The target was bacterial 6,7-dimethyl-8-ribityllumazine synthase.

Target sequence: MSGSGEPQIPAIDASGLRLGIVASTWHTEICEALLAGARKVAAQSGIDSPTVVRVLGAIELPVVAQELARSHEAVIALGVVIRGETPHFNYVCDAVTQGLTRVALDASTPVANGVLTTDTEEQALNRAGLATSVEDKGAQAAGAALTAALTLRDLRARS

Starting minibinder sequence: SDDWSEEDREFFAYLAESVRHMVKNGATEALYEAFLRMLAEVGVPEEMLDDLREVFEEAVREAQ

In silico complex, binder last:
């Protein structure tokens, strides 16, 4: 619990930044919560209408993120992979992580990995920004993506 | 394939469902090939990738 004297961190102003979000659907409650958290941060940062694309499973996230990165200055990938519910859990996690990293580097564009990879559904629920969650991974991913995009824009303007 | 474990068959079904969904949503051949290349890099067996190509081709034919 924060005290009354905690300093207010200035909001990010990302007005005009082209933001793309790709979110998987499987584990619907968790995925919708992740998307809500990301959209909330985007709106707070001046982006009211990000491009939002839905896919079925987390395995599809990297290639769609790759397409979004062609026309957006920041990309957020959101999804859930739960051990025991996704066959070959390790392959799927590796494909998502390696794929999103490759997209970011190949396109020189921030791609925030907002994919929950957990041993249980309860663990994922706890990190999805629901009322009882201890963390909001979707909001965190959005903040990271926008911060990185603004940093890159500044660096590129100095060149 | 006849030699796949039950988990391999479930994984193939999972991947095939994603491929069909990609085609339904208008994925280009270039997008699909990037998807297979990613799967190969993380160690998905070539036999499974070959079978996924058949799934993709069938899905494209059905969409026409």
């Amino acid at each position: 619990m924060s005290g009354s004297g905690e300093p207010q961190i200035p909001a990010i102003d990302a007005s005009g930044l082209r933001l793309g979000i790709v979110a998987s659907t499987w584990h619907t409650e968790i995925c919708e919560a992740l998307l809500a958290g990301a959209r909330k941060v985007a709106a707070q940062s001046g982006i009211d209408s990000p491009t939002v694309v839905r896919v079925l499973g987390a395995i599809e996230l990297p290639v769609v993120a790759q397409e979004l990165a062609r026309s957006h200055e920041a990309v957020i990938a959101l999804g859930v992979v739960i051990r025991g519910e996704t066959p070959h859990f390790n392959y799927v996690c590796d494909a998502v992580t390696q794929g999103l990293t490759r997209v970011a580097l190949d396109a020189s564009t921030p791609v925030a990995n907002g994919v929950l990879t957990t041993d249980t559904e309860e663990q994922a629920l706890n990190r999805a920004g629901l009322a009882t969650s201890v963390e909001d991974k979707g909001a965190q991913a959005a903040g990271a993506a926008l911060t990185a995009a603004l940093t890159l824009r500044d660096l590129r303007a100095r060149s | 394939s006849d030699d796949w474990s039950e988990e391999d068959r479930e994984f193939f079904a999972y991947l095939a469902e994603s491929v069909r969904h990609m085609v339904k949503n208008g994925a280009t051949e270039a997008l699909y090939e990037a998807f297979l290349r990613m799967l190969a890099e993380v160690g998905v067996p070539e036999e499974m990738l070959d079978d996924l190509r058949e799934v993709f081709e069938e899905a494209v034919r059905e969409a026409q």

Every structure and outcome here was computed, and none comes from a measurement.

The first step was His21→Met, in the binder's first helix, where the histidine lay against target Val55 and Leu56. Predicted affinity decreased, so the starting design remained the parent, the design on which the next mutation was made. Methionine only grazed Leu56, and contacts from binder Tyr14 to target Thr86 and from binder Met38 to target Ile59 disappeared. The flexible chain probably fitted this surface less well than the ring.

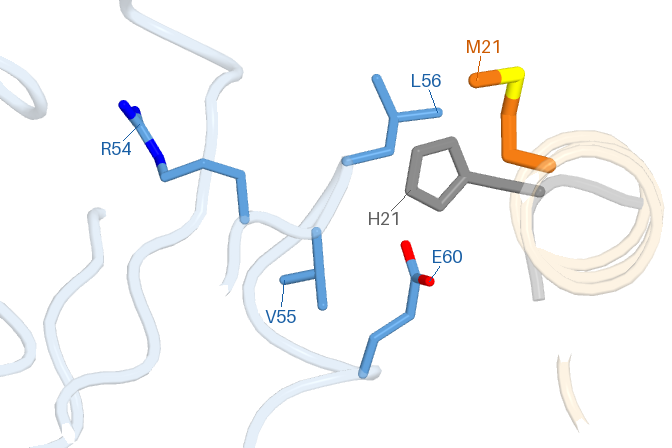
His21→Met near target Val55 and Leu56, with the old side chain in gray, the new one in orange and target residues in blue. Each close-up shows one of several predicted models, with close polar atoms joined by dashes; some don't hold up in repeat predictions, and the text doesn't count them.

Next came Glu7→Val/Leu39→Ala. Binder Glu7 touched target Pro87 and His88 and hydrogen-bonded to the His88 backbone, while Leu39, in the binder's second helix, met target Ile59. Computed binding went down sharply, and the pair was dropped. The binder could no longer be placed on the target with confidence. Shortening an interface residue on each helix may have removed too much support, though their separate effects are unknown.

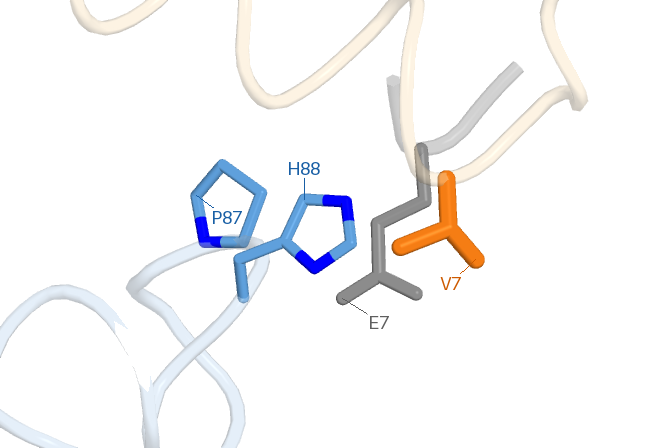
Glu7→Val, shown with target Pro87 and His88.

Glu17→Asp shortened a first-helix side chain that only brushed target Leu56. Predicted affinity was essentially unchanged, and the parent stayed. Aspartate made the same marginal contact, suggesting that the length of an acid mattered little here.

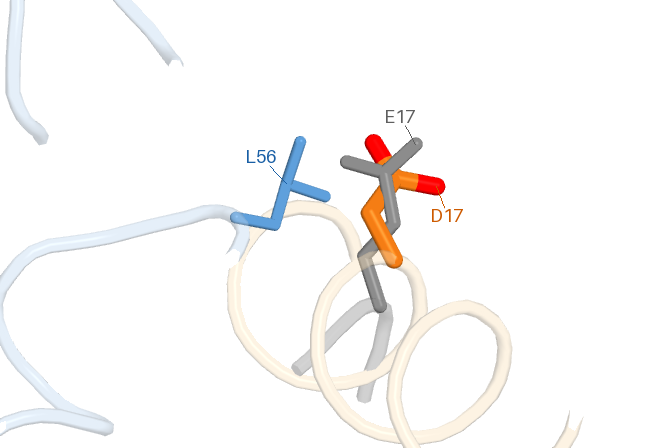
Glu17→Asp beside target Leu56.

Glu10→Val replaced a first-helix residue resting on target Pro87. Computed binding held about level, and the mutation was not kept. Valine also reached the proline, so this contact seemed to need only some hydrocarbon surface, which either side chain could supply.

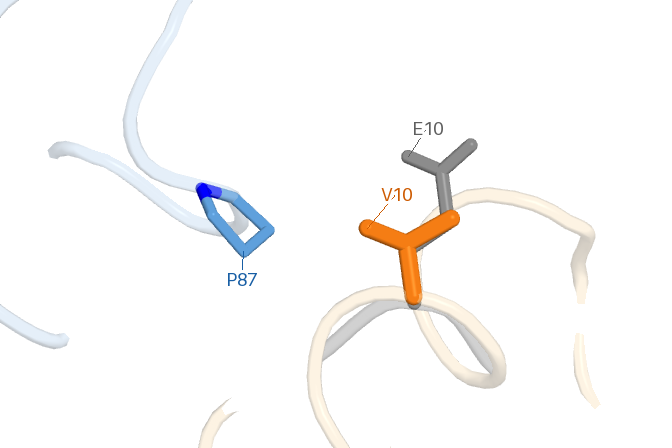
Glu10→Val beside target Pro87.

His21→Asp returned to the binder histidine lying against target Val55 and Leu56. This design was expected to be a stronger binder and became the parent. Aspartate hydrogen-bonded to the backbone of Leu56 and touched both that residue and target Glu60. A carboxylate is a good partner for a backbone NH, and the new bond apparently outweighed the cost of approaching the like charge of Glu60. Methionine had made no such bond.

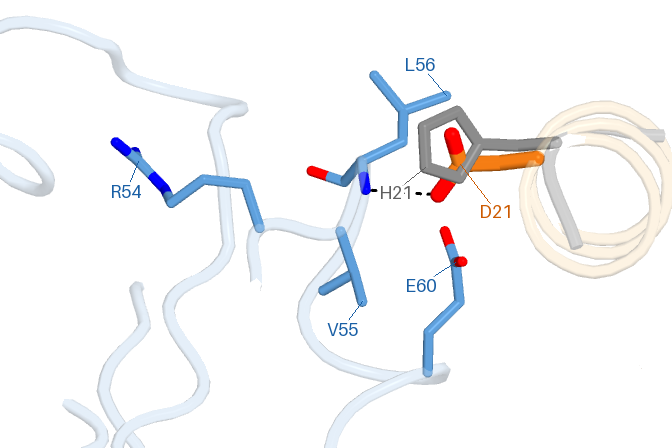
His21→Asp among target Arg54, Val55, Leu56 and Glu60.

Tyr14→Trp enlarged a first-helix ring nestled among target Trp26, Ile59, Pro87 and Val92. The variant was inferior by the score, and tyrosine stayed. Tryptophan kept Trp26 and Pro87 but lost the two aliphatic partners, probably because its broader ring could not settle into the same space.

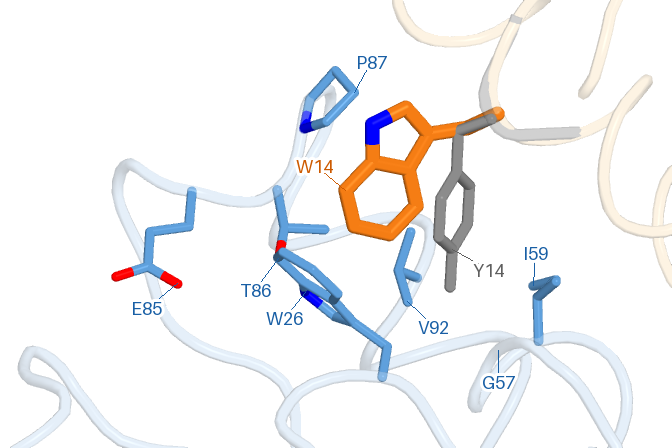
Tyr14→Trp with target residues including Trp26, Ile59, Pro87 and Val92.

In the second helix, Leu31→Phe changed a residue in contact with target Val63. Computed binding went down, and the parent was retained. Phenylalanine reached target Val64 as well as Val63, but the hydrogen bond from binder Ser18 to target Glu60 was lost. Accommodating the ring may have shifted the binder at a cost elsewhere.

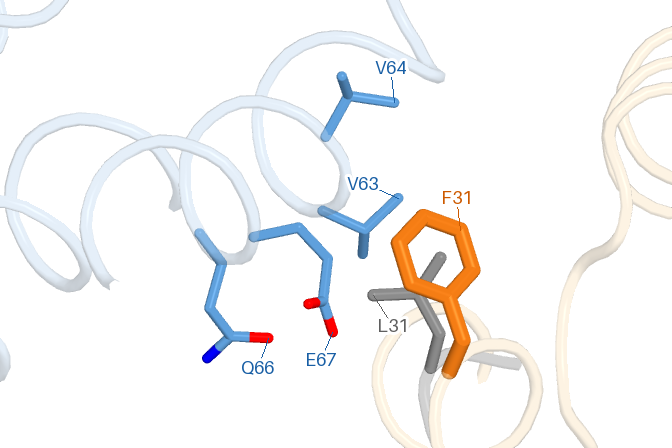
Leu31→Phe near target Val63, Val64, Gln66 and Glu67.

The following step was Glu17→Leu/Glu41→Asp. In the parent, Glu17 skimmed target Trp26 and Leu56, and Glu41, in the second helix, formed a salt bridge with target Arg102. Predicted affinity increased, and both mutations were carried forward. Leucine sat against Trp26, while aspartate preserved the salt bridge on a shorter side chain. Covering the indole with a nonpolar group is a plausible source of the gain, but neither mutation was tested alone.

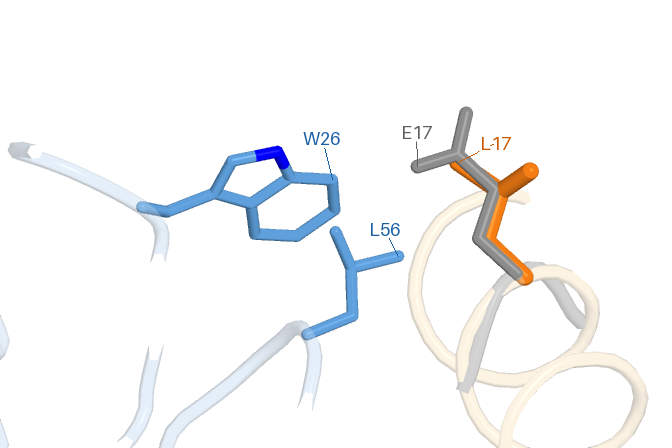
Glu17→Leu beside target Trp26 and Leu56.

Leu31→His revisited the binder leucine next to target Val63. The result was superior by the score and became the parent. Histidine kept the valine contact and added a hydrogen bond to target Glu67, while binder Met38 gained a contact with target Gly99. Unlike leucine or phenylalanine, histidine could serve both a nonpolar neighbor and an acidic one, which likely explains its advantage.

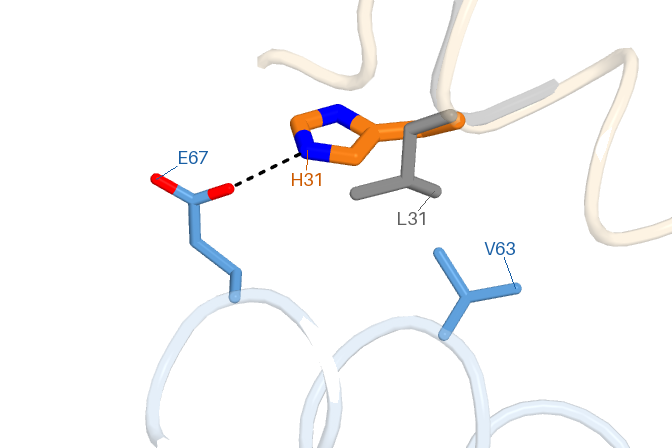
Leu31→His beside target Val63 and Glu67.

Asp41→Leu exchanged the binder's salt-bridge partner for target Arg102 for a nonpolar residue of similar shape. Predicted affinity decreased greatly, so aspartate stayed. Leucine found no lasting contact with the target, and binder Met38 lost touch with target Ile59. Since both glutamate and aspartate had paired with the arginine, negative charge appeared to be the important feature.

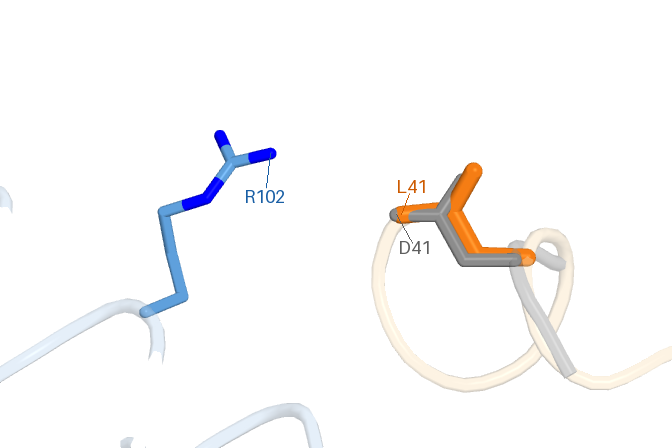
Asp41→Leu, shown with target Arg102.

Glu7→Thr/Pro45→Ile altered the binder glutamate that engaged target Pro87 and His88, together with a binder loop proline that lightly touched target Tyr91. The design was expected to be a weaker binder and was set aside. Threonine touched His88 but lost Pro87 and the backbone hydrogen bond, and isoleucine made no persistent contact. Binder Gly43 and Val44 both let go of Tyr91, although binder Ser18 regained its bond to target Glu60. The shorter reach at position 7, a loop loosened by losing proline, or both could have been responsible.

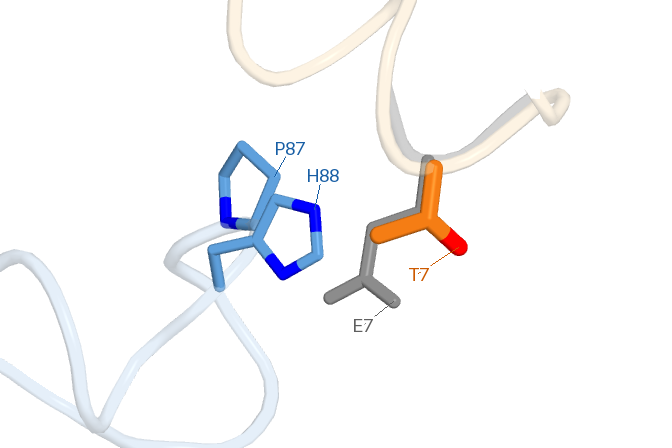
Glu7→Thr beside target Pro87 and His88.

Arg37→Gln removed a positive charge from a second-helix position with no stable target contact. Computed binding scarcely moved, and the parent was kept. Glutamine did not engage the target either, so the charge seemed dispensable.

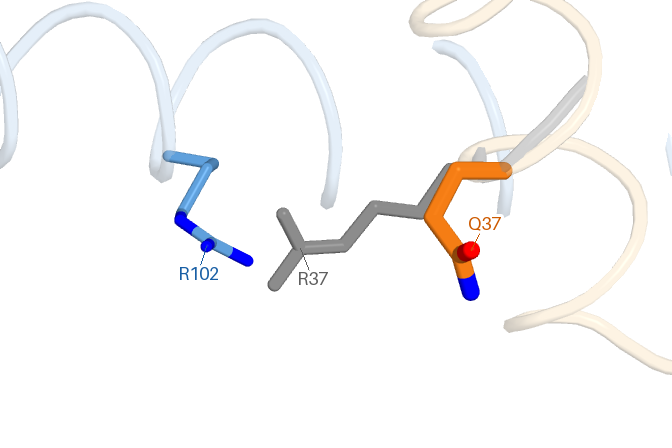
Arg37→Gln, shown with target Arg102.

Arg37→Trp put a large aromatic ring in place of the same unengaged arginine. Predicted affinity decreased, and the mutation was discarded. Tryptophan also lacked a regular partner, and binder Met38 lost its contact with target Gly99. Given that glutamine was tolerated, the bulky ring may have disturbed its neighbor, though no direct contact explains the result.

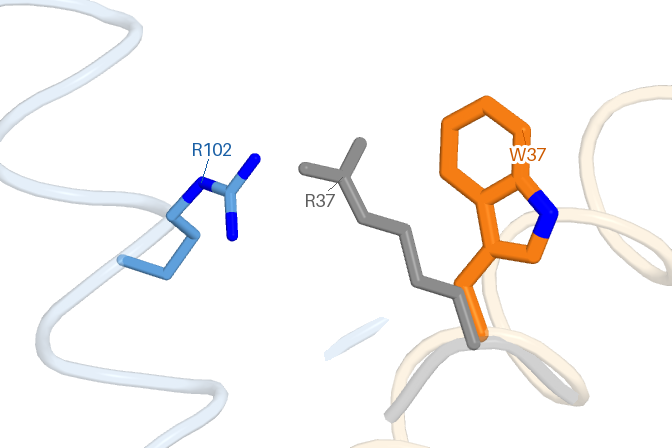
Arg37→Trp, shown with target Arg102.

Glu10→Tyr/Gly43→Val changed the binder glutamate on target Pro87 and the loop glycine whose backbone hydrogen-bonded to target Tyr91. This pair was far inferior by the score and was not adopted. Tyrosine kept the Pro87 contact, and binder Tyr14 gained one with it too. Valine, however, barely reached Tyr91, the hydrogen bond was gone, and binder Val44 also lost contact with that ring. Glycine allows backbone shapes that valine resists, so a distorted loop is a reasonable suspect, although the step did not isolate it.

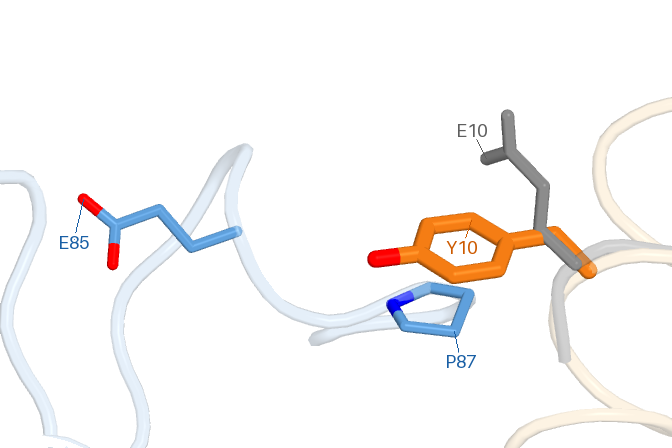
Glu10→Tyr near target Glu85 and Pro87.

Leu17→Tyr replaced the binder leucine lying on target Trp26. Computed binding went down, and leucine was retained. Tyrosine contacted target Leu56 instead. Neither acid tried at this position had sat firmly on Trp26 either, which suggests that leucine's size and nonpolar character suited that contact.

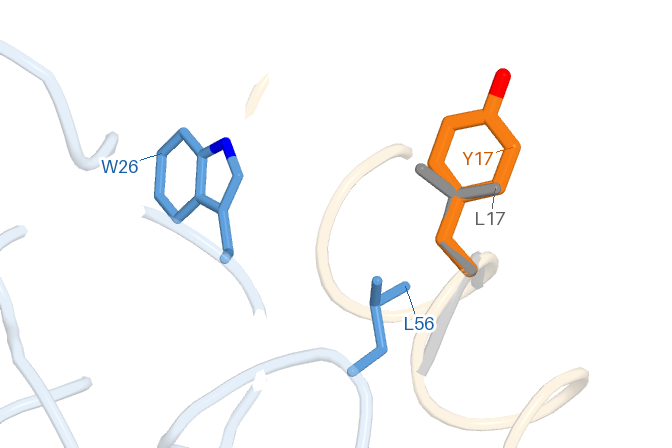
Leu17→Tyr beside target Trp26 and Leu56.

His31→Phe swapped the binder ring that touched target Val63 and hydrogen-bonded to target Glu67. The variant was expected to be a much weaker binder, and histidine stayed. Phenylalanine again met target Val63 and Val64, but it could not bond to Glu67, and binder Met38 lost target Gly99. Having trailed leucine as well, it probably suffered from both its bulk and its lack of a polar group.

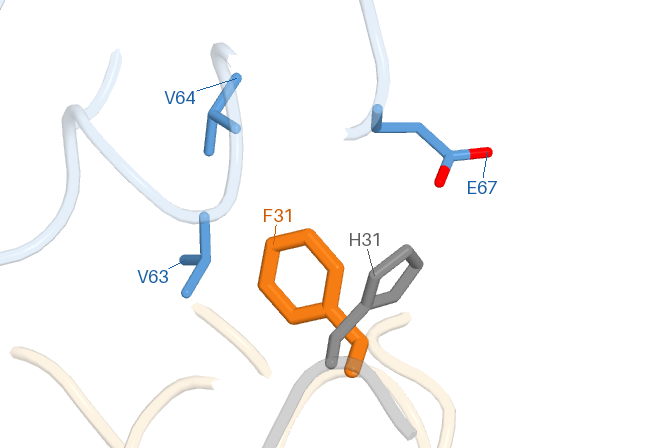
His31→Phe near target Val63, Val64 and Glu67.

The best design overall carried Glu17→Leu/His21→Asp/Leu31→His/Glu41→Asp. It was far superior to the start by the score, and its interface was predicted with confidence.

Final sequence: SDDWSEEDREFFAYLALSVRDMVKNGATEAHYEAFLRMLADVGVPEEMLDDLREVFEEAVREAQ

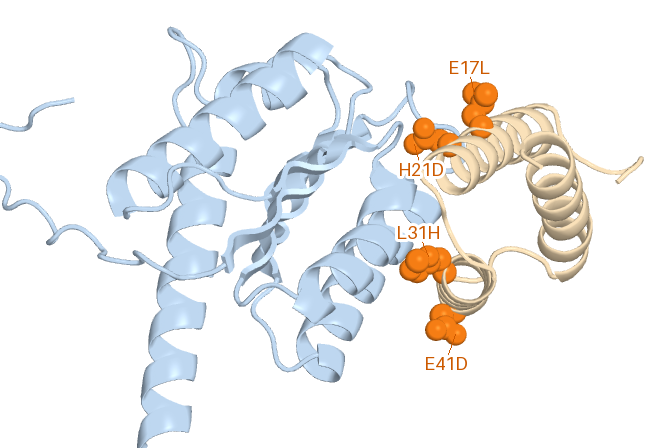
The final complex, with the target in pale blue, the binder in pale orange and the side chains that differ from the start as orange spheres.

For this target, the predictions favored a nonpolar core with a few well-placed polar partners. Binder Tyr14, Phe35, Met38 and Leu39 gathered around target Ile59, and binder Phe11 lay against target Pro87, His88 and Tyr91. Of these, only position 14 was varied alone, and tyrosine was preferred to tryptophan. The best-supported polar choices were aspartate at binder position 21 for the backbone of target Leu56, histidine at 31 for target Val63 and Glu67, and an acid at 41 for target Arg102. At binder position 17, leucine suited target Trp26.

The predictions also favored keeping binder Glu7, Leu39, Gly43 and Pro45, although that evidence came only from paired mutations. Valine at binder position 10 and glutamine at 37 were tolerated without benefit. The changes to avoid were methionine at 21, leucine at 41, and bulkier aromatic rings at 14, 17, 31 or 37, all of which lowered predicted affinity.